Engineer: The starting design is a nanobody against the PTS lactose/cellobiose transporter subunit IIA from Holdemania filiformis.

Target: MNEFESFIINVIAYSGESKKFSVQALAAAKRGEFAEAENWLKKSHDSLKTANTNSFELMQKEVGSESFKVSLLMVHALDHLSSAEEKMESTEELIELLKIIDQKWKGEKNNA

Starting design: EVQLVESGGGLVQAGGSLRLSCVASGIDISGILMAWYRQPPGNERDWVATIFLEIKSYADSVKGRFTVSRDNAKNTLYLQMNSLEPEDTATYYCWDPENFIWGQGTLVTVSS

Modelled complex:
């Protein structure tokens, strides 16, 4: 497997890993397990950092070539990276909303 | 739910052939990157082959002997293994990096 293919596969794989961790984070938050949710978010972020590092190296190698060519496989990989970034960010926002809901629910029980 | 289920492994004499299957459910594999990896006893997983659309890549150790393919109607990934050698003995896994899903693996044992 050549170096470009390796970077492309890594972008796809770490983006997929990030999405999986984001799903686990939201699931934990829905159970009220916010410490666990934050741990899954940390893992999602770390996977995404790795995916971004590989995408940066991929882009540096393409820019360094005189052709500056964009392949269909590279477009596919970058689409997955963008999707994983949006998934993680949306999950963070949903978890913060769930924390607010949890705080209001506990406050209502204490006042009742 | 995304699942990958490998089958077709077994005991075969050197020089023989096997065809491995990986049936996917919960996703359509026609538009994604799929891969075969193998884990020899006591070793880490090694890349074997990758397929994306009509683009196929192989590890040097299997080039000319193994062929990756898929049947989109059956949502199934294949690995045709010919001229098998004892060094091909391993657990073979199919991999969907986009969803970060591994199959459970199928054992191939090549006797001398």
């Amino acid at each position: 497997m050549n170096e470009f293919e390796s970077f492309i596969i890594n972008v796809i794989a770490y983006s997929g890993e990030s999405k999986k961790f984001s799903v686990q984070a939201l699931a934990a938050a829905k159970r009220g397990e916010f410490a666990e949710a934050e741990n899954w978010l940390k893992k999602s972020h770390d996977s995404l950092k790795t995916a971004n590092t590989n995408s940066f190296e991929l882009m540096q190698k393409e820019v360094g070539s005189e052709s500056f060519k964009v392949s269909l496989l590279m477009v596919h990989a970058l689409d997955h990276l963008s999707s994983a970034e949006e998934k993680m960010e949306s999950t963070e926002e949903l978890i913060e909303l769930l924390k607010i809901i949890d705080q209001k629910w506990k406050g209502e029980k204490n006042n009742a | 739910e995304v699942q990958l289920v490998e089958s077709g492994g077994g005991l075969v004499q050197a020089g023989g052939s096997l065809r491995l299957s990986c049936v996917a459910s919960g996703i359509d594999i026609s538009g994604i990157l799929m891969a075969w990896y193998r884990q020899p006893p006591g070793n880490e997983r090694d890349w074997v082959a990758t397929i994306f659309l009509e683009i196929k890549s192989y590890a040097d150790s299997v080039k000319g002997r193994f062929t990756v393919s898929r049947d989109n109607a059956k949502n199934t990934l294949y690995l045709q293994m010919n001229s098998l050698e004892p060094e091909d003995t391993a657990t073979y896994y199919c991999w969907d990096p986009e969803n970060f899903i591994w199959g459970q693996g199928t054992l191939v044992t090549v006797s001398s």

How does it sit?

Analyst: It has no reliably predicted position on the target. Every structure and binding outcome here is computed rather than measured. Substitutions are always in the binder, and numbering is sequential along each chain, with no antibody scheme.

Engineer: With no known contacts to go on, how should Phe52Leu+Ser57Leu, in CDR2, rank against the start?

Analyst: Below it in predicted binding, so the start remains the working design. An aromatic ring and a hydroxyl are lost, but neither design settles into a pose that shows which matters.

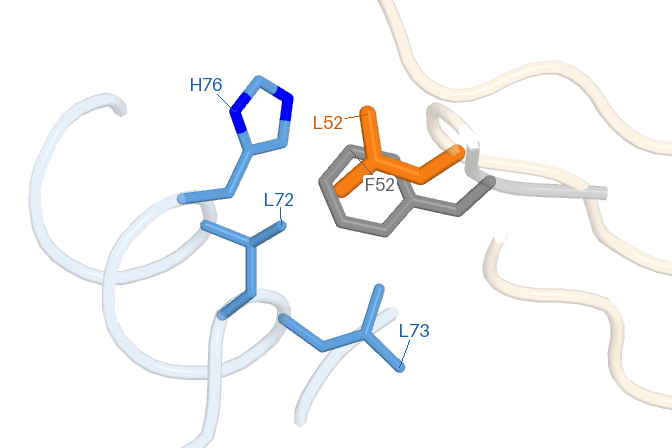
Phe52Leu, with the old side chain gray, the new one orange, and target Leu72, Leu73 and His76 blue. Throughout, dashed lines are the polar contacts of just the one model drawn; the text follows the consensus of the predictions, so the two can differ.

Engineer: Does Gly31Arg+Phe52Leu, which puts a positive charge in CDR1, help or hurt?

Analyst: It is predicted to hurt, and placement stays uncertain. Both losing pairs share Leu52, which casts suspicion on it without isolating it.

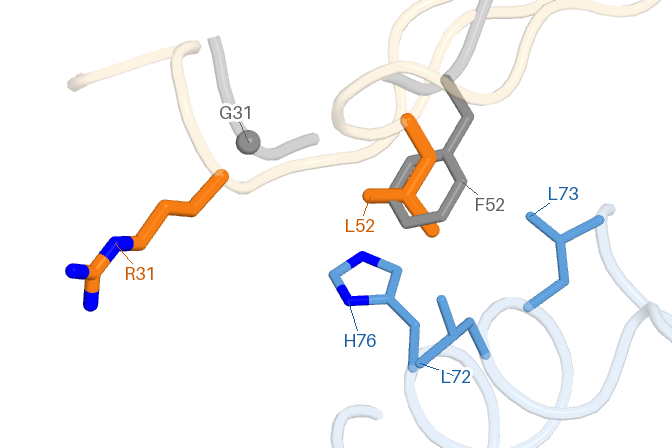
Gly31Arg+Phe52Leu with target Leu72, Leu73 and His76.

Engineer: Phe52Tyr+Asn99Ile adds a hydroxyl to the ring and swaps a CDR3 amide for a hydrocarbon. How does that affect recognition?

Analyst: Predicted recognition suffers, with no dependable contacts to explain why.

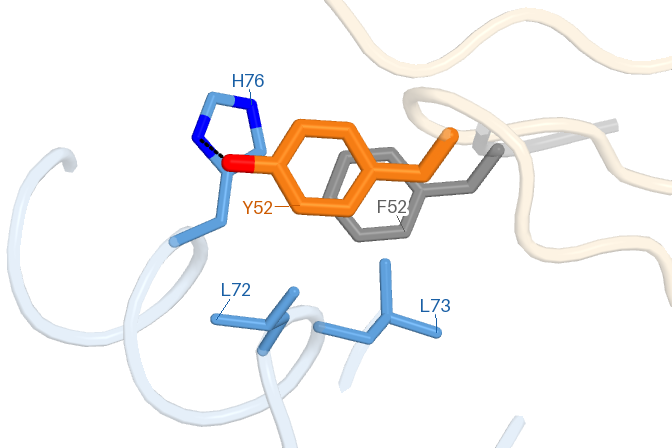
Phe52Tyr with target Leu72, Leu73 and His76.

Engineer: Ile32Leu+Phe52Ser moves a side-chain branch in CDR1 and makes position 52 small and polar. Stronger or weaker?

Analyst: Weaker in the predictions, and still without a clear pose. Lost hydrophobic surface is one possible cause.

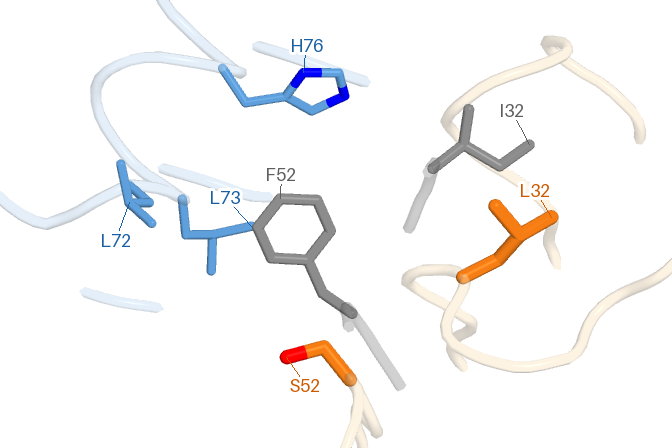
Ile32Leu+Phe52Ser with target Leu72, Leu73 and His76.

Engineer: What is the expected effect of Pro97Ser+Glu98Ile, removing a rigid residue and a negative charge from CDR3?

Analyst: It is expected to diminish binding. A looser loop or the missing charge could contribute, but the pose is too uncertain to tell.

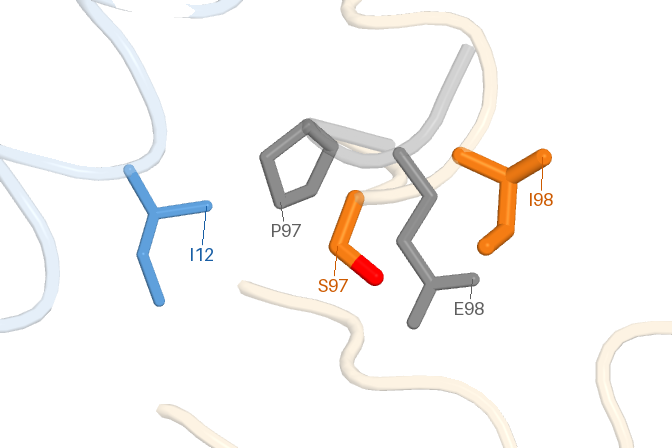
Pro97Ser+Glu98Ile with target Ile12, the old binder laid onto the new pose.

Engineer: Leu33Ile+Glu98Ser reshapes a CDR1 side chain and removes the same charge. Is binding preserved, improved or reduced?

Analyst: Reduced, as modelled, with placement unresolved. Both replacements of Glu98 fare worse, though neither comes alone.

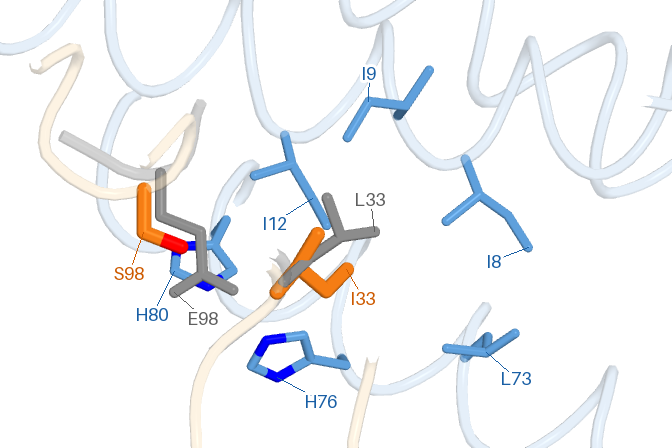
Leu33Ile+Glu98Ser with target Ile8, Ile9, Ile12, Leu73, His76 and His80.

Engineer: How should Phe52Tyr by itself rank against the working design?

Analyst: Below it in computed binding. No firm pose emerges, but the hydroxyl is the only difference, suggesting that a polar tip on this ring is unwelcome.

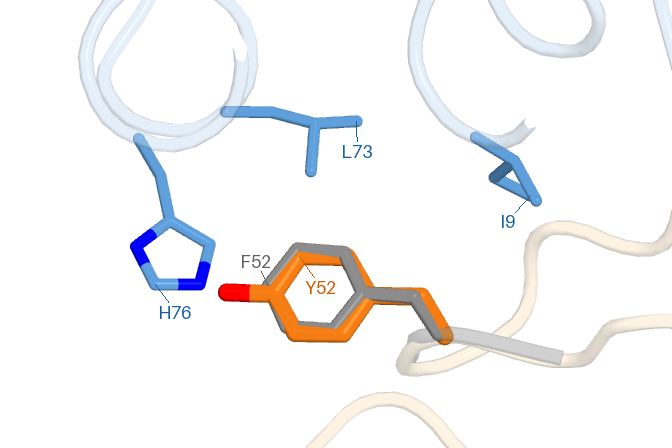
Phe52Tyr with target Ile9, Leu73 and His76, the old binder laid onto the new pose.

Engineer: Does Leu33Phe+Pro97Thr, adding a ring in CDR1 and a hydroxyl in CDR3, help or hurt?

Analyst: It hurts predicted binding. Without trustworthy contacts, the cause remains open.

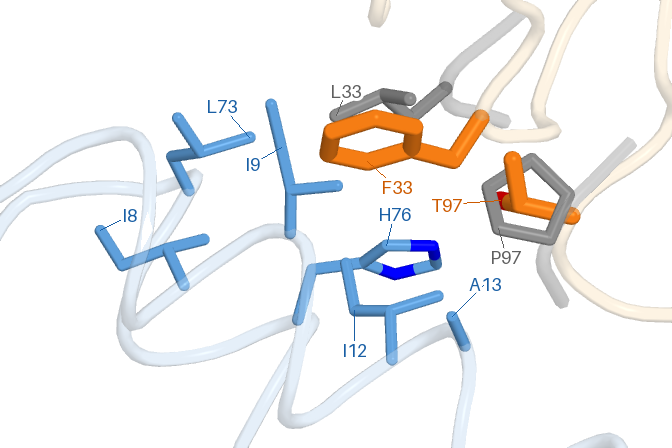
Leu33Phe+Pro97Thr with target Ile8, Ile9, Ile12, Ala13, Leu73 and His76.

Engineer: Gly31Arg+Phe100Val pairs the CDR1 arginine with a smaller hydrophobic residue in CDR3. What happens to recognition?

Analyst: Predicted recognition looks essentially the same, and the pose is still undefined. The substitutions may be neutral or may cancel out; neither is kept.

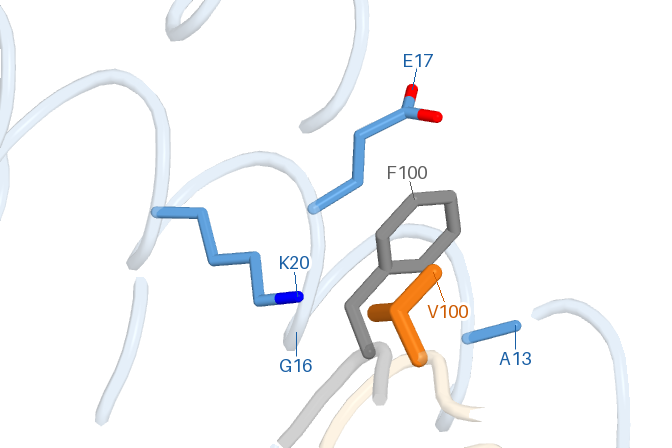
Phe100Val with target Ala13, Gly16, Glu17 and Lys20.

Engineer: Phe52Trp+Phe100Leu enlarges the CDR2 ring and removes the one at 100. Stronger or weaker?

Analyst: Stronger by prediction, and it becomes the working design. A defined pose now appears. Binder Trp52 lies against target Leu72, Leu73 and His76 and hydrogen-bonds to that histidine, while binder Leu100 meets target Ala13, Glu17 and Lys20, all in helices. Tryptophan plausibly suits its patch by combining a broad hydrophobic face with a hydrogen-bond donor, but the gain belongs to the pair.

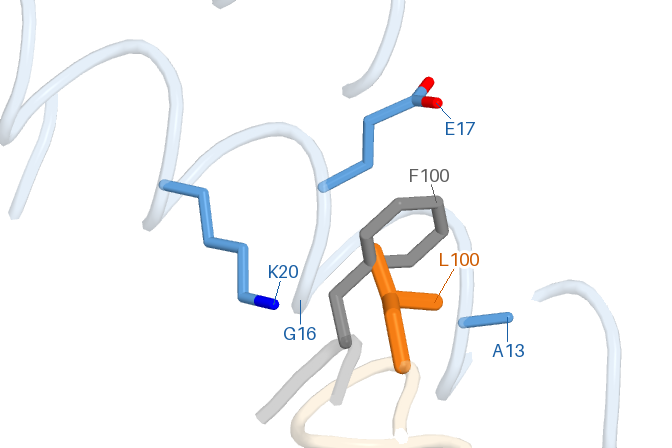
Phe100Leu with target Ala13, Gly16, Glu17 and Lys20.

Engineer: In that design, CDR3's Pro97 rests on target Ile12 and Ala13. What should we expect from Pro97Val?

Analyst: It is expected to enhance binding greatly, and it is carried forward. Val97 keeps both contacts and also reaches target Ile9. Its branched side chain probably fits this hydrophobic helix face better, though releasing proline's backbone constraint may also matter.

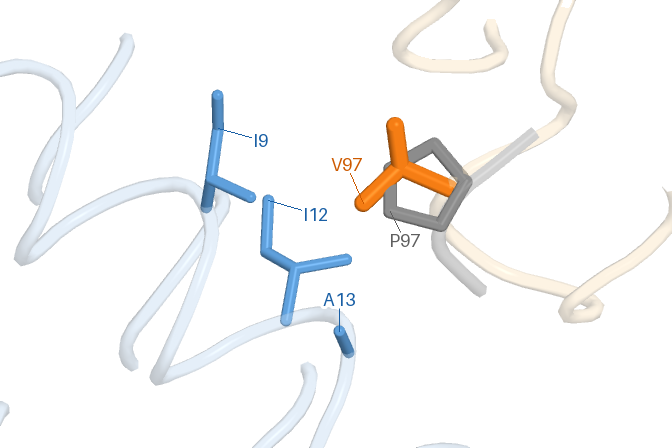
Pro97Val with target Ile9, Ile12 and Ala13.

Engineer: Val97Ala shortens the side chain touching those three target residues. Is binding preserved, improved or reduced?

Analyst: Sharply reduced in the predictions, so valine stays. The binder loses its defined pose. Since only two methyl groups are removed, their packing seems to help anchor the interface.

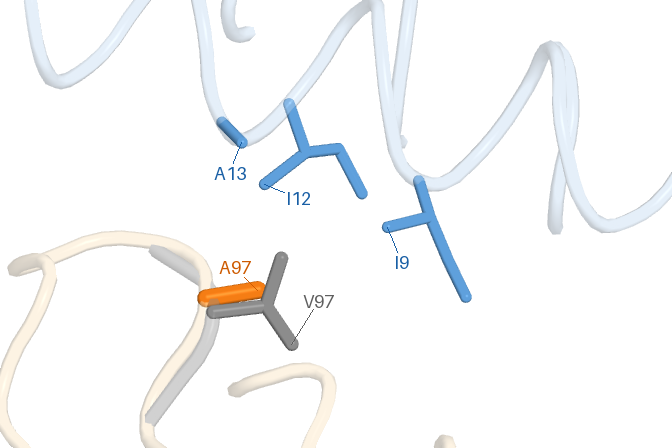
Val97Ala with target Ile9, Ile12 and Ala13.

Engineer: Binder Gly31 grazes target His76, and Thr50 in CDR2 just reaches target Ile9. How should Gly31Ala+Thr50Ala rank?

Analyst: Far below the working design in predicted binding. Ala31 still brushes target His76, while Ala50 has no consistent contact. Such small contact changes do not explain so large a drop.

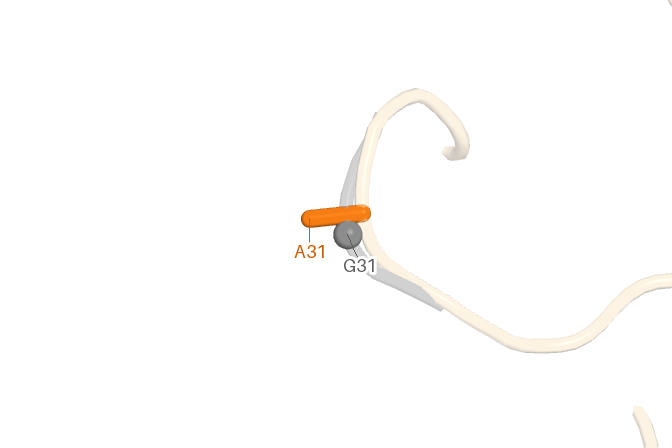
Gly31Ala, with no target residue close enough to be drawn.

Engineer: Binder Trp52 covers target Leu72, Leu73 and His76, and Trp95 in CDR3 covers target Ile9 and Ala13. Does Trp52Tyr+Trp95Glu help or hurt?

Analyst: It is predicted to hurt badly, and the pose becomes unreliable. A smaller ring may cover less surface, and glutamate would bring charge to a hydrophobic patch; either could be responsible.

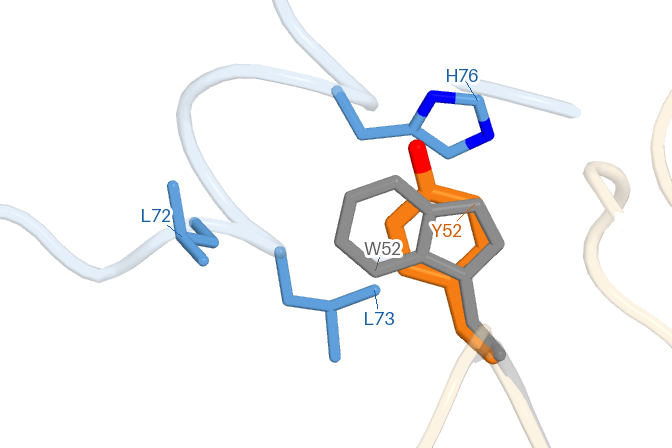
Trp52Tyr with target Leu72, Leu73 and His76, the variant laid onto the earlier design's pose.

Engineer: In CDR2, Ile55 leans on target Leu73, and Ser57 touches and hydrogen-bonds to target Glu5. How does Ile55Thr+Ser57Ala affect recognition?

Analyst: Modelled recognition is about the same, so the working design stands. Thr55 only skims target Leu73, and Ala57 still touches target Glu5 without the hydrogen bond. Meanwhile, binder Thr50 gains a hydrogen bond to that glutamate and packs against target Ile9, which may compensate.

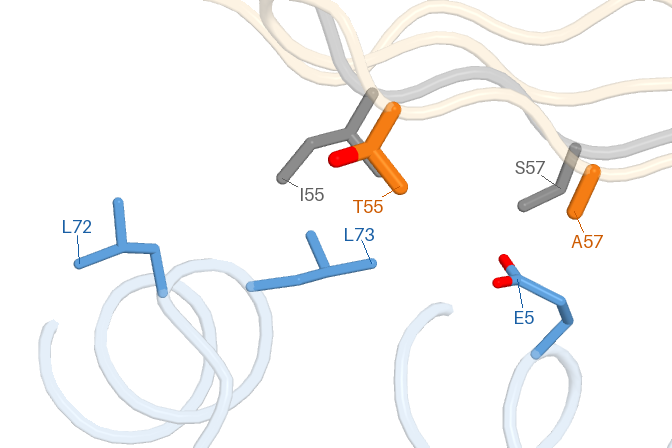
Ile55Thr+Ser57Ala with target Glu5, Leu72 and Leu73.

Engineer: Trp52Leu+Trp95Leu replaces the tryptophans on the patches around target Leu73 and Ile9 while staying hydrophobic. Stronger or weaker?

Analyst: Much weaker, as computed, with no settled pose. Hydrophobicity alone seems insufficient at one or both sites: leucine offers less surface and no side-chain hydrogen bond.

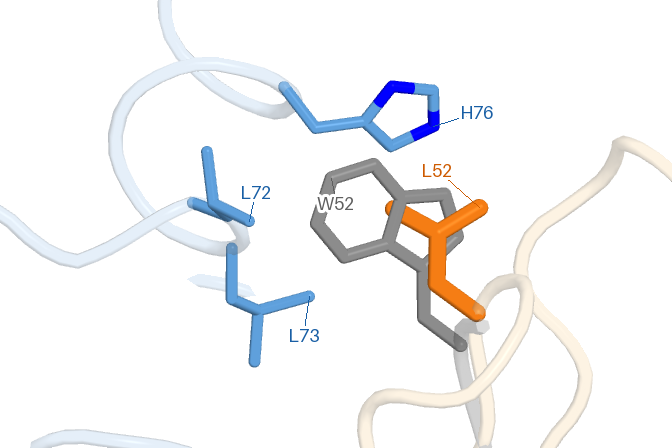
Trp52Leu with target Leu72, Leu73 and His76.

Engineer: Trp52Val+Leu100Asn changes the ring bonded to target His76 and the leucine now resting on target Ala13 and Glu17. What is the expected effect?

Analyst: It is expected to diminish binding severely. The binder can no longer be placed reliably. Valine may be too short to span its patch, and asparagine too polar to replace leucine's packing.

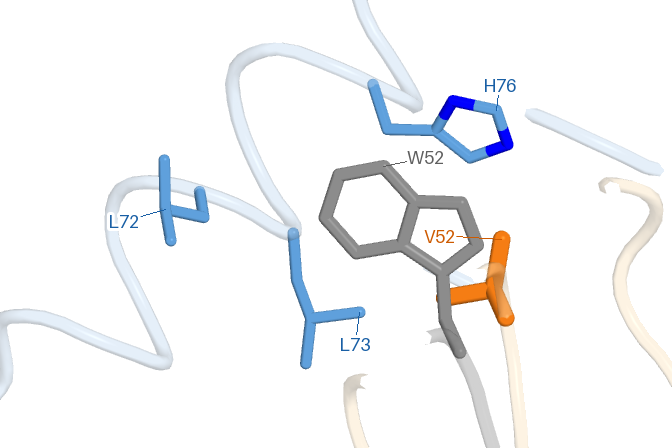
Trp52Val with target Leu72, Leu73 and His76.

Engineer: Binder Leu33 contacts target Ile12, and Trp52 still sits on target Leu72, Leu73 and His76. Following Leu33Val+Trp52Gln, is binding preserved, improved or reduced?

Analyst: Predicted binding is greatly reduced, and the pose is again uncertain. Glutamine can donate a hydrogen bond but lacks the aromatic face, and valine shortens the reach from CDR1, so lost packing is a plausible cause.

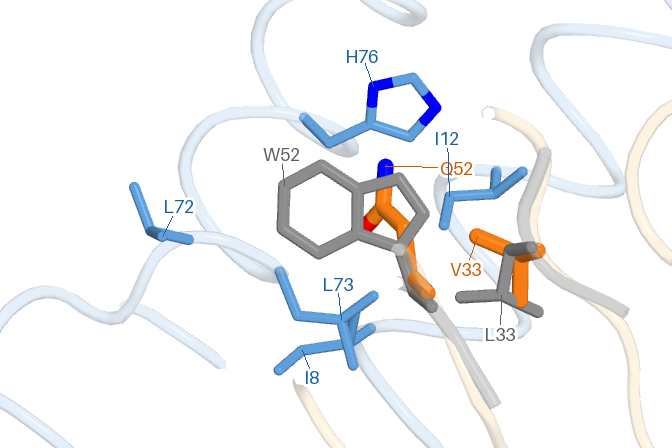
Leu33Val+Trp52Gln with target Ile8, Ile12, Leu72, Leu73 and His76.

Engineer: In CDR2, Thr50 lightly touches target Ile9, and Ala59 has no lasting contact. How should Thr50Ile+Ala59His rank against the working design?

Analyst: Above it in predicted binding, and both substitutions are kept. Ile50 packs against target Glu5 and Ile9, while His59 grazes target Asn2. Elsewhere, binder Leu33 gains contact with target His76, and binder Asp60 hydrogen-bonds to target Asn2 through both backbone and side chain. Fuller hydrophobic packing and those new bonds may each contribute, but neither substitution is tested alone.

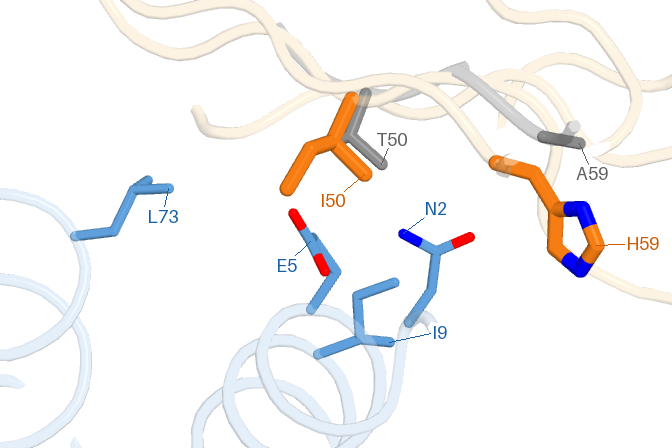
Thr50Ile+Ala59His with target Asn2, Glu5, Ile9 and Leu73.

Engineer: Which design is best overall?

Analyst: The one carrying Thr50Ile+Phe52Trp+Ala59His+Pro97Val+Phe100Leu. It is predicted to bind far better than the start, with moderate confidence in its interface.

Final design: EVQLVESGGGLVQAGGSLRLSCVASGIDISGILMAWYRQPPGNERDWVAIIWLEIKSYHDSVKGRFTVSRDNAKNTLYLQMNSLEPEDTATYYCWDVENLIWGQGTLVTVSS

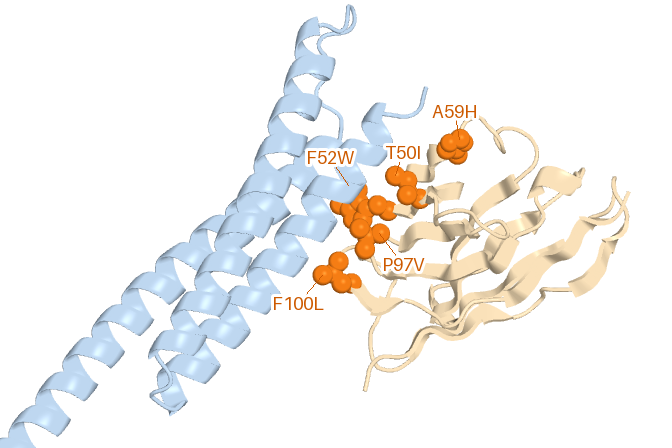
The final complex, with the target pale blue, the binder pale orange and side chains that differ from the start as orange spheres.

Engineer: What does this target want from a binder?

Analyst: The predictions favor well-fitted hydrophobic side chains on its helices. Target Ile9, Ile12 and Ala13 take valine at binder position 97, the clearest single gain, with Leu33, Trp47, Ile50 and Trp95 of the binder sharing that face. Target Leu72, Leu73 and His76 favor a broad ring that can hydrogen-bond, as binder Trp52 does. Leucine at binder position 100 extends the packing to target Glu17 and Lys20.

Hydrogen bonds complete the modelled interface: binder Asp60 to the target's Met1 backbone and Asn2, binder Glu98 to target His76, and the binder's Asn99 backbone to target Lys20. The one from binder Ser57 to target Glu5 appears replaceable.

The predictions argue most directly against shrinking binder Val97 to alanine. Mostly through paired substitutions, they also disfavor smaller or more polar residues at 52 and 95, replacing Leu33 or Glu98, and putting alanine at both 31 and 50.